# Antibody variants against a RelE/ParE family toxin

The target is a type II toxin-antitoxin system RelE/ParE family toxin from Oscillospiraceae.

Target sequence: MKYNVVFEQLAENDLTDIFEYICNKLHEPETAVRIYRSLKKDILSLETMPFRFALLEEKPYKSMGVRCIAIENYTAFYIPDNNTKTVHILRVLYNRRDWQAIL

Starting antibody Fv, numbered sequentially along each chain: VH: QVQLVQSGAEVKKPGASVKVSCKASGYSFTLSIINWVRQATGQGLEWMGGMNINNGYKGYAQKFQGRVTMTTNTAISTAYMELSSLRSEDTAVYYCVRGNLADLLLGGYGGYAPWGQGTLVTVSS VL: QSVLTQPPSASGTPGQRVTISCSGSSSNIGILGMSWYQQLPGTAPKLLIYSSNKRPSGVPDRFSGSKSGTSASLAIGGLQSEDEADYYCAAGDYDNPLVWVFGGGTRLTVL

The predicted pose of the binder on its target:
């Protein structure tokens, strides 16, 4: 059973920002490409069994249905929709401390 | 184009129940919070309850706890609100209103639109 | 009694600026942002402002919102006769974001 993984605009912006930071600010273009590809690959793995990760415990996120997946030092926040077989990727964030403050 | 179309006006006697429907089109129904709001003639807006269609979580105004039931039929993109034990004070226009769940979470909290056209429920003997 | 308090009425003349206040009674109300709805006579409410100061597409920039603490304000610049309507503030509860509350409404008259 496959879900369609859809990146919301802010999640696309987050991926671009991550790439540009590593590539331009850290001057590591090879690392930027590797991290970008790794993030995309692991996030796309949500096309199967997207409910396997728990809801965030923090209010207000739990009642809103937000789940997350950890990928290296990054976290992707998402909502699966079983009716449309779609997974909506909301944000992709680096700083673990900031992920609870985004929503 | 997102629309919410509600069922037609109803006349009920005290003690009966009413079930109002709200059919969504144009967006994914299950990526939604659906709220129910009523307004008696000449009065303000009164939130009754809301349902996160994505996960089934519900919230109710304390005033309506025990009298309001919210359900869905996702196959036809329709939400329902049933109000039981009707009294004359329940005479009002009942609205459904949608929030896009992703938008609400991405810095758009409180951005509930569109509203249904409203359903007049009249309770009289 | 509403958790969100609005003046019951406001008035202004065409071209002027009018503000409508909304005061919350709890620190949890409105943390996620305040919203404003316009209701013209005989119609469903319309979203004017969300997240305290954001306008949806199609709402003129003469409508603006702000928030300070548990209080919010709607400003209508360049007042027009068609702005005569009821205005409601609304907010959620931070601990239970499915909860939604409205102010009592403000009847705006354009003189």
């Amino acid at each position: 059973m496959k879900y369609n993984v859809v990146f919301e605009q802010l999640a696309e912006n987050d991926l671009t920002d991550i790439f540009e930071y590593i590539c331009n600010k850290l001057h590591e273009p090879e690392t930027a490409v590797r991290i970008y590809r790794s993030l995309k690959k692991d996030i796309l793995s949500l096309e199967t069994m997207p409910f396997r990760f728990a809801l965030l415990e923090e209010k207000p996120y739990k009642s809103m249905g937000v789940r997350c997946i950890a990928i290296e030092n990054y976290t992707a926040f998402y909502i699966p929709d079983n009716n449309t077989k779609t997974v909506h990727i909301l944000r992709v964030l680096y700083n673990r401390r900031d992920w609870q403050a985004i929503l | 184009q997102v629309q919410l179309v509600q069922s037609g006006a109803e006349v009920k006697k005290p003690g009966a129940s009413v079930k109002v429907s709200c059919k969504a089109s144009g967006y994914s129904f299950t990526l939604s919070i659906i709220n129910w709001v009523r307004q008696a003639t000449g009065q303000g807006l009164e939130w009754m309850g809301g349902m996160n269609i994505n996960n089934g979580y519900k919230g109710y105004a304390q005033k309506f706890q025990g009298r309001v039931t919210m359900t869905t039929n996702t196959a036809i993109s329709t939400a329902y609100m049933e109000l039981s034990s009707l009294r004359s004070e329940d005479t009002a226009v009942y609205y459904c209103v949608r929030g896009n769940l992703a938008d609400l979470l991405l810095g758009g909290y409180g951005g509930y639109a569109p509203w249904g056209q409203g359903t007049l429920v009249t309770v009289s003997s | 009694q509403s958790v969100l308090t609005q003046p019951p009425s406001a008035s202004g003349t065409p071209g002027q600026r009018v503000t409508i206040s909304c005061s919350g009674s709890s620190s949890n109300i409105g943390i996620l942002g305040m919203s404003w709805y316009q209701q013209l006579p005989g119609t469903a409410p319309k979203l004017l402002i969300y997240s305290s100061n954001k306008r949806p597409s199609g709402v003129p920039d003469r409508f603006s919102g702000s928030k300070s603490g548990t209080s919010a304000s709607l400003a209508i610049g360049g007042l027009q006769s068609e702005d005569e309507a009821d205005y409601y503030c609304a907010a959620g509860d931070y601990d239970n974001p499915l909860v939604w509350v409205f102010g009592g409404g403000t009847r705006l008259t354009v003189l």

All structures and binding outcomes here are computed predictions, and none comes from an experiment.

## 1. What does heavy L106→G do?

In the starting design, heavy L106 in CDR-H3 lies against target E8, L10, L90 and R91. With glycine there, the antibody is predicted to bind much more tightly, and this variant becomes the reference.

Glycine only grazes target L10 and R91, but its neighbors rearrange. Heavy A102 reaches target E8 and heavy L104 reaches target Y61, while heavy L105 leaves target M64 and V66. A smaller, more flexible residue probably lets the loop settle better.

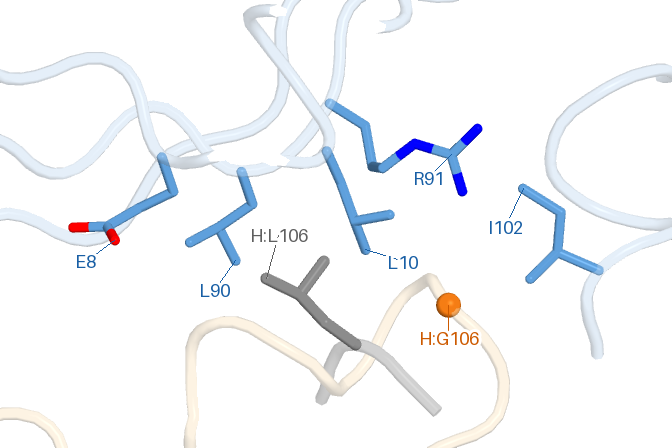
Heavy L106→G near target E8, L10, L90 and R91, with the old side chain gray, the new one orange and target residues blue. Each close-up shows one of several predicted models, with close polar atoms joined by dashes; a bond that most other predictions lack is treated as absent in the text.

## 2. How does heavy L105→I fare?

Heavy L105 now touches target Y61, F77 and R91, and its backbone hydrogen-bonds to R91. The isoleucine variant ranks far lower than the reference.

Isoleucine keeps these contacts and adds target V66 and L90, but the pose shifts and heavy T30 loses target D81 and N83. Branching closer to the backbone may force a local fit that costs contacts elsewhere.

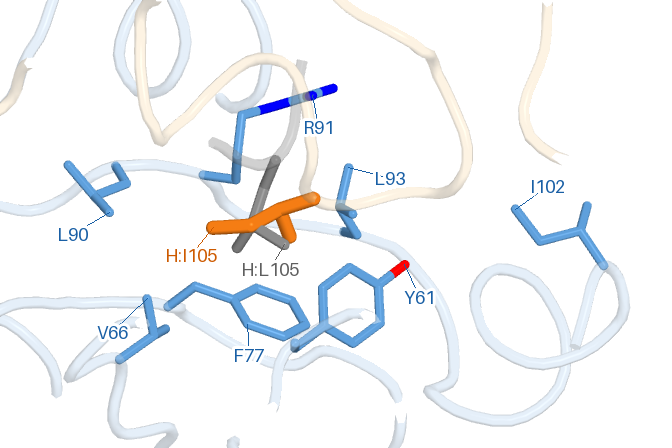
Heavy L105→I with target Y61, V66, F77, L90 and R91.

## 3. What follows from light L32→R?

Light L32 in CDR-L1 rests on target P60. Predicted affinity is much lower with arginine.

Arginine still touches P60 and adds hydrogen bonds to target Y61 and the backbone of target L103. However, heavy I33 and L104 both lose target M64. The polar side chain may draw the interface away from its preferred hydrophobic packing.

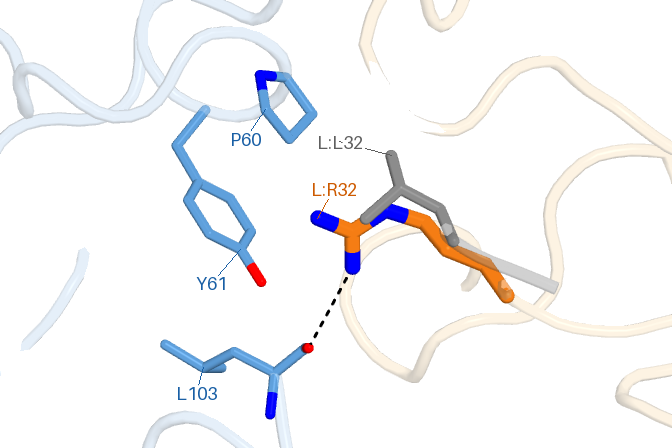
Light L32→R with target P60, Y61 and L103.

## 4. Does heavy G107→R matter?

Heavy G107 in CDR-H3 has no steady contact with the target. The variant ranks about level with the reference, which stays in place.

Arginine finds no lasting partner either, which probably explains why so large a change in size and charge is tolerated.

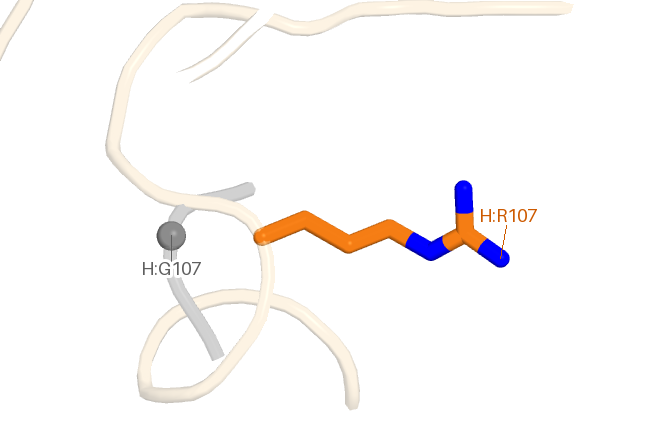
Heavy G107→R, with no target residue close enough to draw.

## 5. What happens with heavy N55→F?

Heavy N55 in CDR-H2 hydrogen-bonds to the backbone of target S63. Phenylalanine is computed to be strongly unfavorable.

The variant cannot be placed reliably on the target, so its contacts are unknown. The ring cannot form asparagine's hydrogen bond and may also be too bulky here.

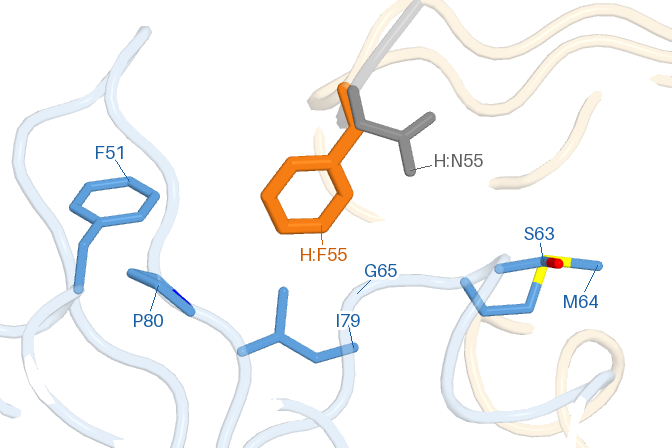
Heavy N55→F laid onto the earlier design's pose, near target S63, M64 and G65.

## 6. What is the effect of heavy I53→F?

Heavy I53 in CDR-H2 only brushes target N83. The phenylalanine variant is predicted to bind far more weakly.

No dependable binding arrangement emerges, and so faint an original contact does not explain why. The larger ring might disturb the shape of CDR-H2 itself.

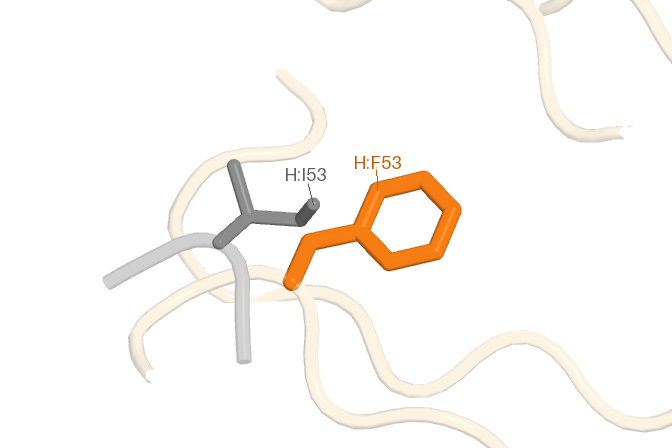
Heavy I53→F, with no target residue near enough to show.

## 7. What does light P97→I change?

Light P97 in CDR-L3 sits against target P60 and S63. Predicted affinity is much higher with isoleucine, so this variant, which also carries heavy G106, becomes the reference.

Isoleucine contacts target P60, Y61 and M64 and forms a backbone-to-backbone hydrogen bond with P60. Heavy N52 and Y57 gain packing with M64, while heavy L101 and Y109 lose it. Replacing proline supplies a backbone NH, and the new side chain probably fits this hydrophobic loop surface better.

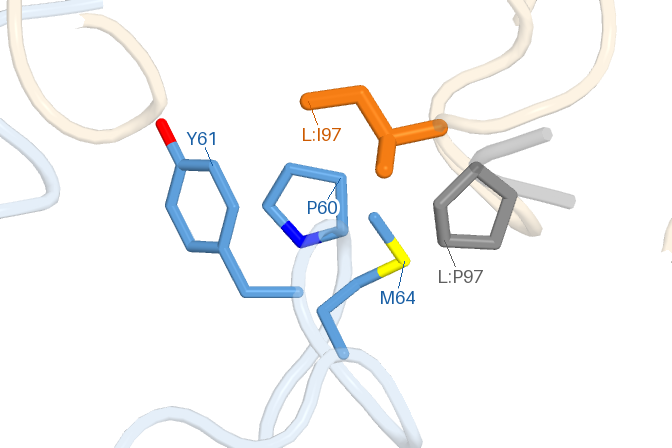
Light P97→I with target P60, Y61 and M64, the old binder laid onto the new pose.

## 8. Does heavy Y57→F make a difference?

Heavy Y57 in CDR-H2 lies against target S63 and M64. Predicted affinity is essentially unchanged, and the reference keeps tyrosine.

Phenylalanine makes the same contacts, suggesting that the hydroxyl is dispensable. Light I97 loses its hydrogen bond with target P60 at no evident cost, so that bond may not be the main benefit of isoleucine.

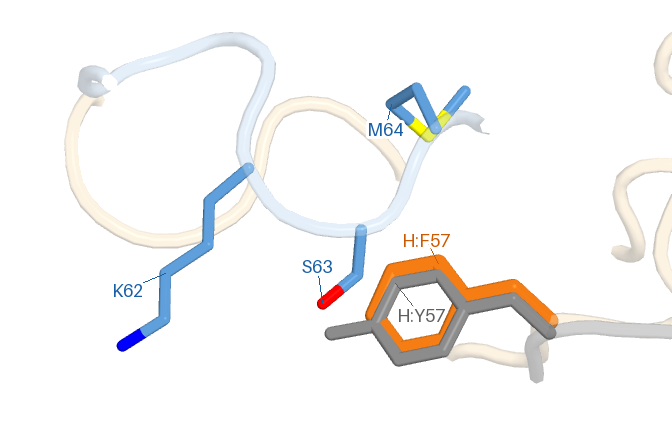
Heavy Y57→F with target K62, S63 and M64.

## 9. What comes of heavy L105→K?

In the current reference, heavy L105 nestles among target Y61, F77, L90 and R91, with its backbone bonded to R91. The lysine variant ranks far lower.

Lysine leaves that site, touching target I102 and L103 and hydrogen-bonding to the backbone of target A101. Heavy L101 also loses target I79. A largely hydrophobic site beside an arginine is probably a poor home for a positive charge.

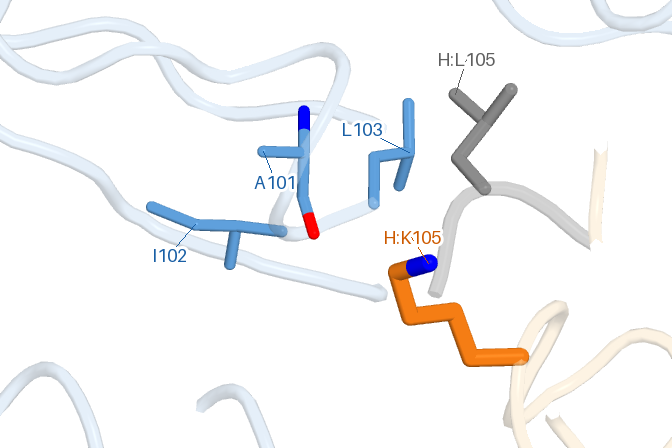
Heavy L105→K with target A101, I102 and L103, the old binder laid onto the new pose.

## 10. How does heavy A102→G turn out?

Heavy A102 in CDR-H3 touches target E8. Removing its methyl group is computed to be highly unfavorable.

The variant's position on the target is uncertain. Glycine may both give up the E8 contact and loosen a part of the loop that needs to hold its shape.

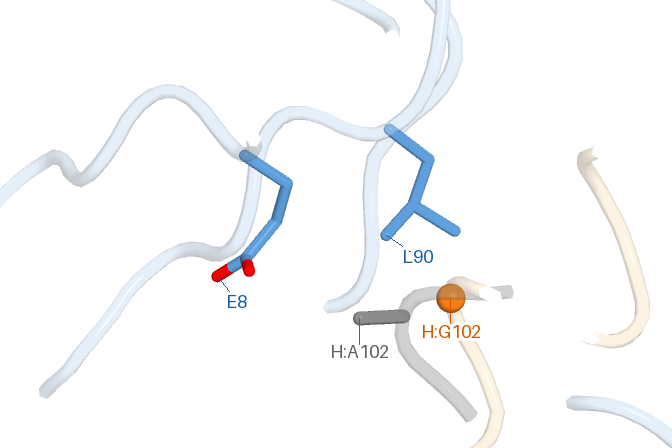
Heavy A102→G with target E8 and L90.

## 11. What does light I97→T do?

Light I97 contacts target P60, Y61 and M64, with a backbone hydrogen bond to P60. With threonine, the antibody is predicted to bind much more weakly.

Threonine instead touches and hydrogen-bonds to target S63, and heavy N52 and Y57 lose packing with target M64. Since threonine also has a backbone NH and a branched side chain, isoleucine's advantage likely lies in its larger hydrophobic surface.

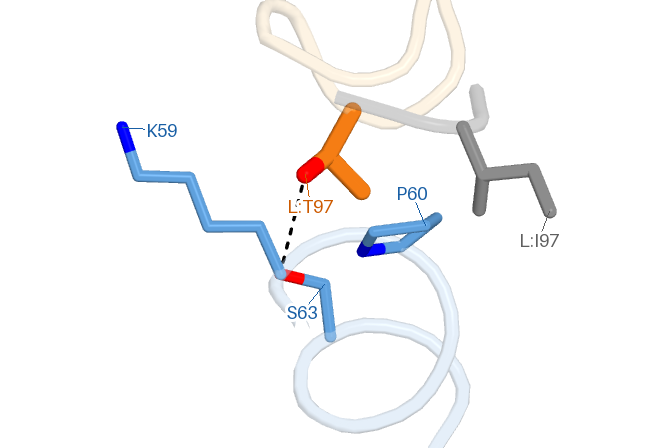
Light I97→T with target K59, P60 and S63, the old binder laid onto the new pose.

## 12. Where does heavy L31→R lead?

Heavy L31 in CDR-H1 leans on target H88, a strand residue. Arginine brings a much lower predicted affinity.

No trustworthy pose is found. A long, charged side chain may be hard to accommodate where leucine lies against the histidine ring.

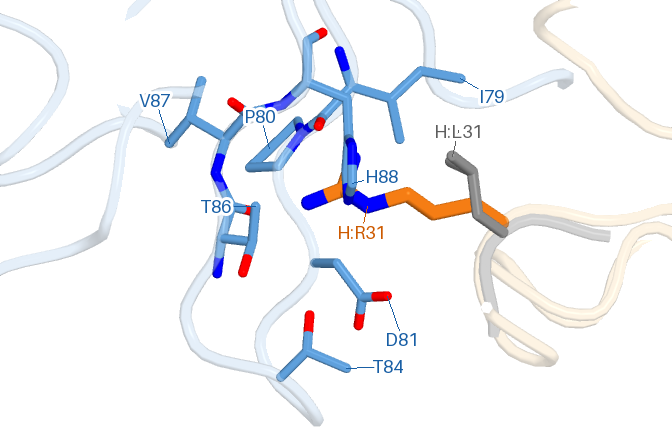
Heavy L31→R laid onto the earlier design's pose, near target I79, D81 and H88.

## 13. How does heavy L105→I fare alongside light I97?

This substitution now meets a reference with a different CDR-L3, in which heavy L105 touches target Y61, F77, L90 and R91. The variant ranks far lower.

Isoleucine retains those contacts and adds target V66, but again the pose shifts and heavy T30 loses target D81 and N83. The repeat suggests that the site needs leucine's shape as well as its hydrophobicity.

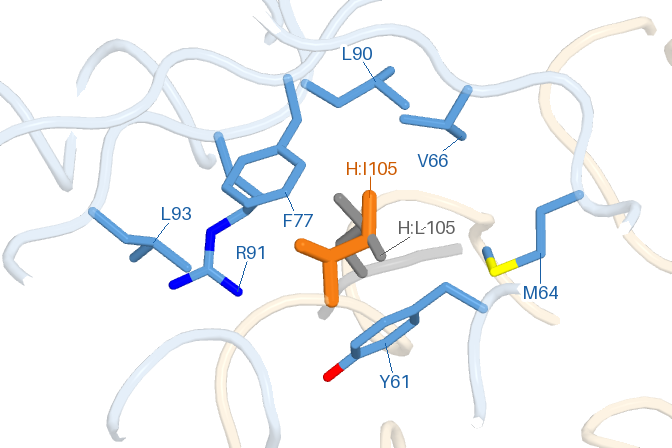
Heavy L105→I with target Y61, V66, F77, L90 and R91.

## 14. What happens with light L32→Q?

Light L32 still rests on target P60. Glutamine is computed to be strongly unfavorable.

It trades that contact for a hydrogen bond to target Y61, while heavy I33, N52 and Y57 lose packing with target M64. Neutral glutamine and charged arginine both bond to Y61 and both disturb packing around M64, so polar reach toward Y61 seems more likely to blame than charge alone.

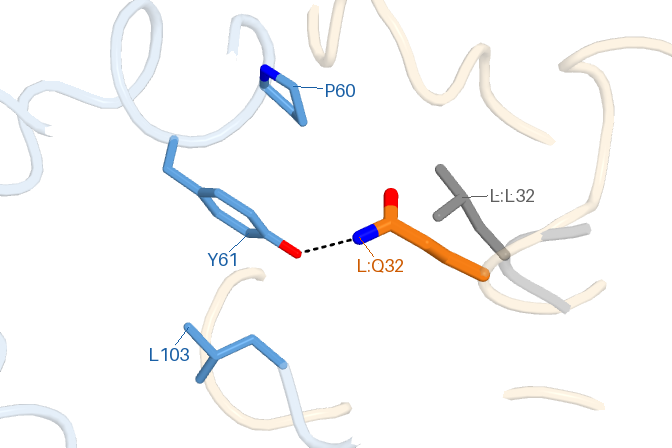
Light L32→Q with target P60, Y61 and L103.

## 15. What is the effect of light Y94→E?

Light Y94 in CDR-L3 lies across target K59 and P60. The glutamate variant is predicted to bind far more weakly.

Its pose is too uncertain to read contacts from. Glutamate could in principle pair with K59, but it probably cannot replace the broad surface that an aromatic ring offers to lysine and proline.

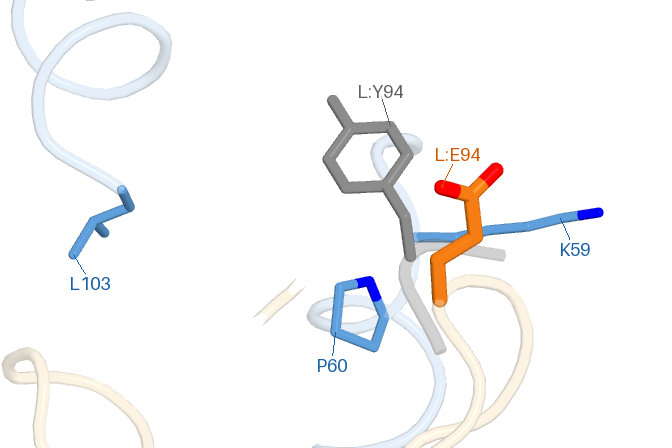
Light Y94→E with target K59, P60 and L103.

## 16. What does heavy L104→P change?

Heavy L104 in CDR-H3 presses against target Y61 and M64. With proline, the design ranks far below the reference.

No reliable complex is modelled. Proline shortens the side chain and restricts the backbone, which could also misplace neighboring heavy L105.

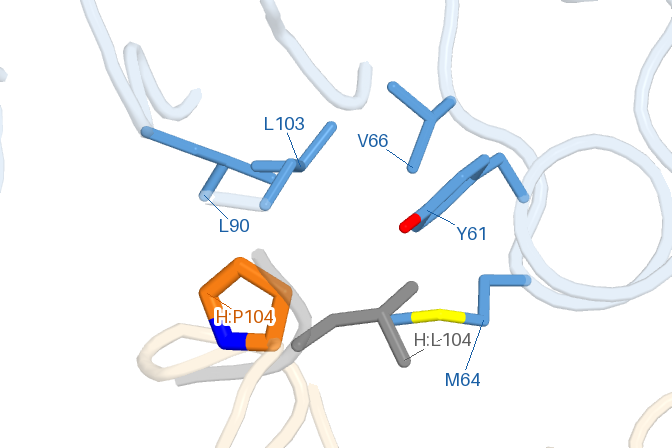
Heavy L104→P with target Y61, M64, V66 and L90.

## 17. What follows from heavy N52→A?

Heavy N52 in CDR-H2 touches target M64 and hydrogen-bonds to its backbone. Predicted affinity is far lower with alanine.

The variant has no well-defined placement on the target. Alanine lacks the amide that makes this bond, so CDR-H2 probably loses an anchor.

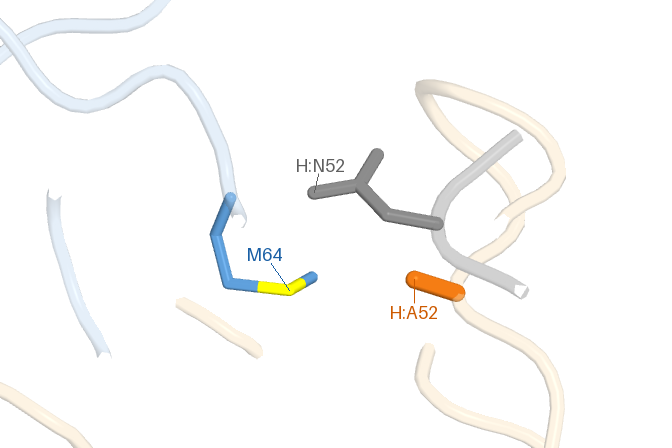
Heavy N52→A with target M64.

## What does this target want from a binder?

The best design overall is variant 7, which combines heavy L106→G and light P97→I. It is predicted to bind much more tightly than the starting antibody, with a confidently modelled interface.

Its sequence: VH: QVQLVQSGAEVKKPGASVKVSCKASGYSFTLSIINWVRQATGQGLEWMGGMNINNGYKGYAQKFQGRVTMTTNTAISTAYMELSSLRSEDTAVYYCVRGNLADLLGGGYGGYAPWGQGTLVTVSS VL: QSVLTQPPSASGTPGQRVTISCSGSSSNIGILGMSWYQQLPGTAPKLLIYSSNKRPSGVPDRFSGSKSGTSASLAIGGLQSEDEADYYCAAGDYDNILVWVFGGGTRLTVL

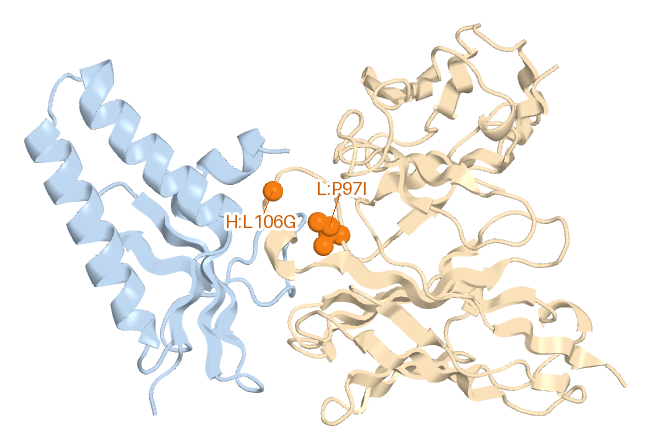
The final complex, with the target pale blue, the binder pale orange and side chains that differ from the start as orange spheres.

The predictions favor hydrophobic cover for the target loop around P60, Y61 and M64, supplied by light L32, Y94 and I97 and heavy L104. Light D95 forms a salt bridge with target K59 at its edge. Heavy N52 and N55 offer small amides to the backbone of target M64 and S63, and either tyrosine or phenylalanine serves at heavy 57.

Against target Y61, F77, L90 and R91, the predictions favor leucine at heavy 105, with glycine beside it at heavy 106 and alanine at heavy 102. In CDR-H1, heavy L31 covers target H88 and heavy T30 hydrogen-bonds to target D81.

They disfavor polar or charged replacements at the hydrophobic contacts, even ones that add hydrogen bonds, as well as phenylalanine at heavy 53 or 55 and proline at heavy 104. Extra contacts at one residue are no guarantee of higher predicted affinity when the rest of the interface has to shift.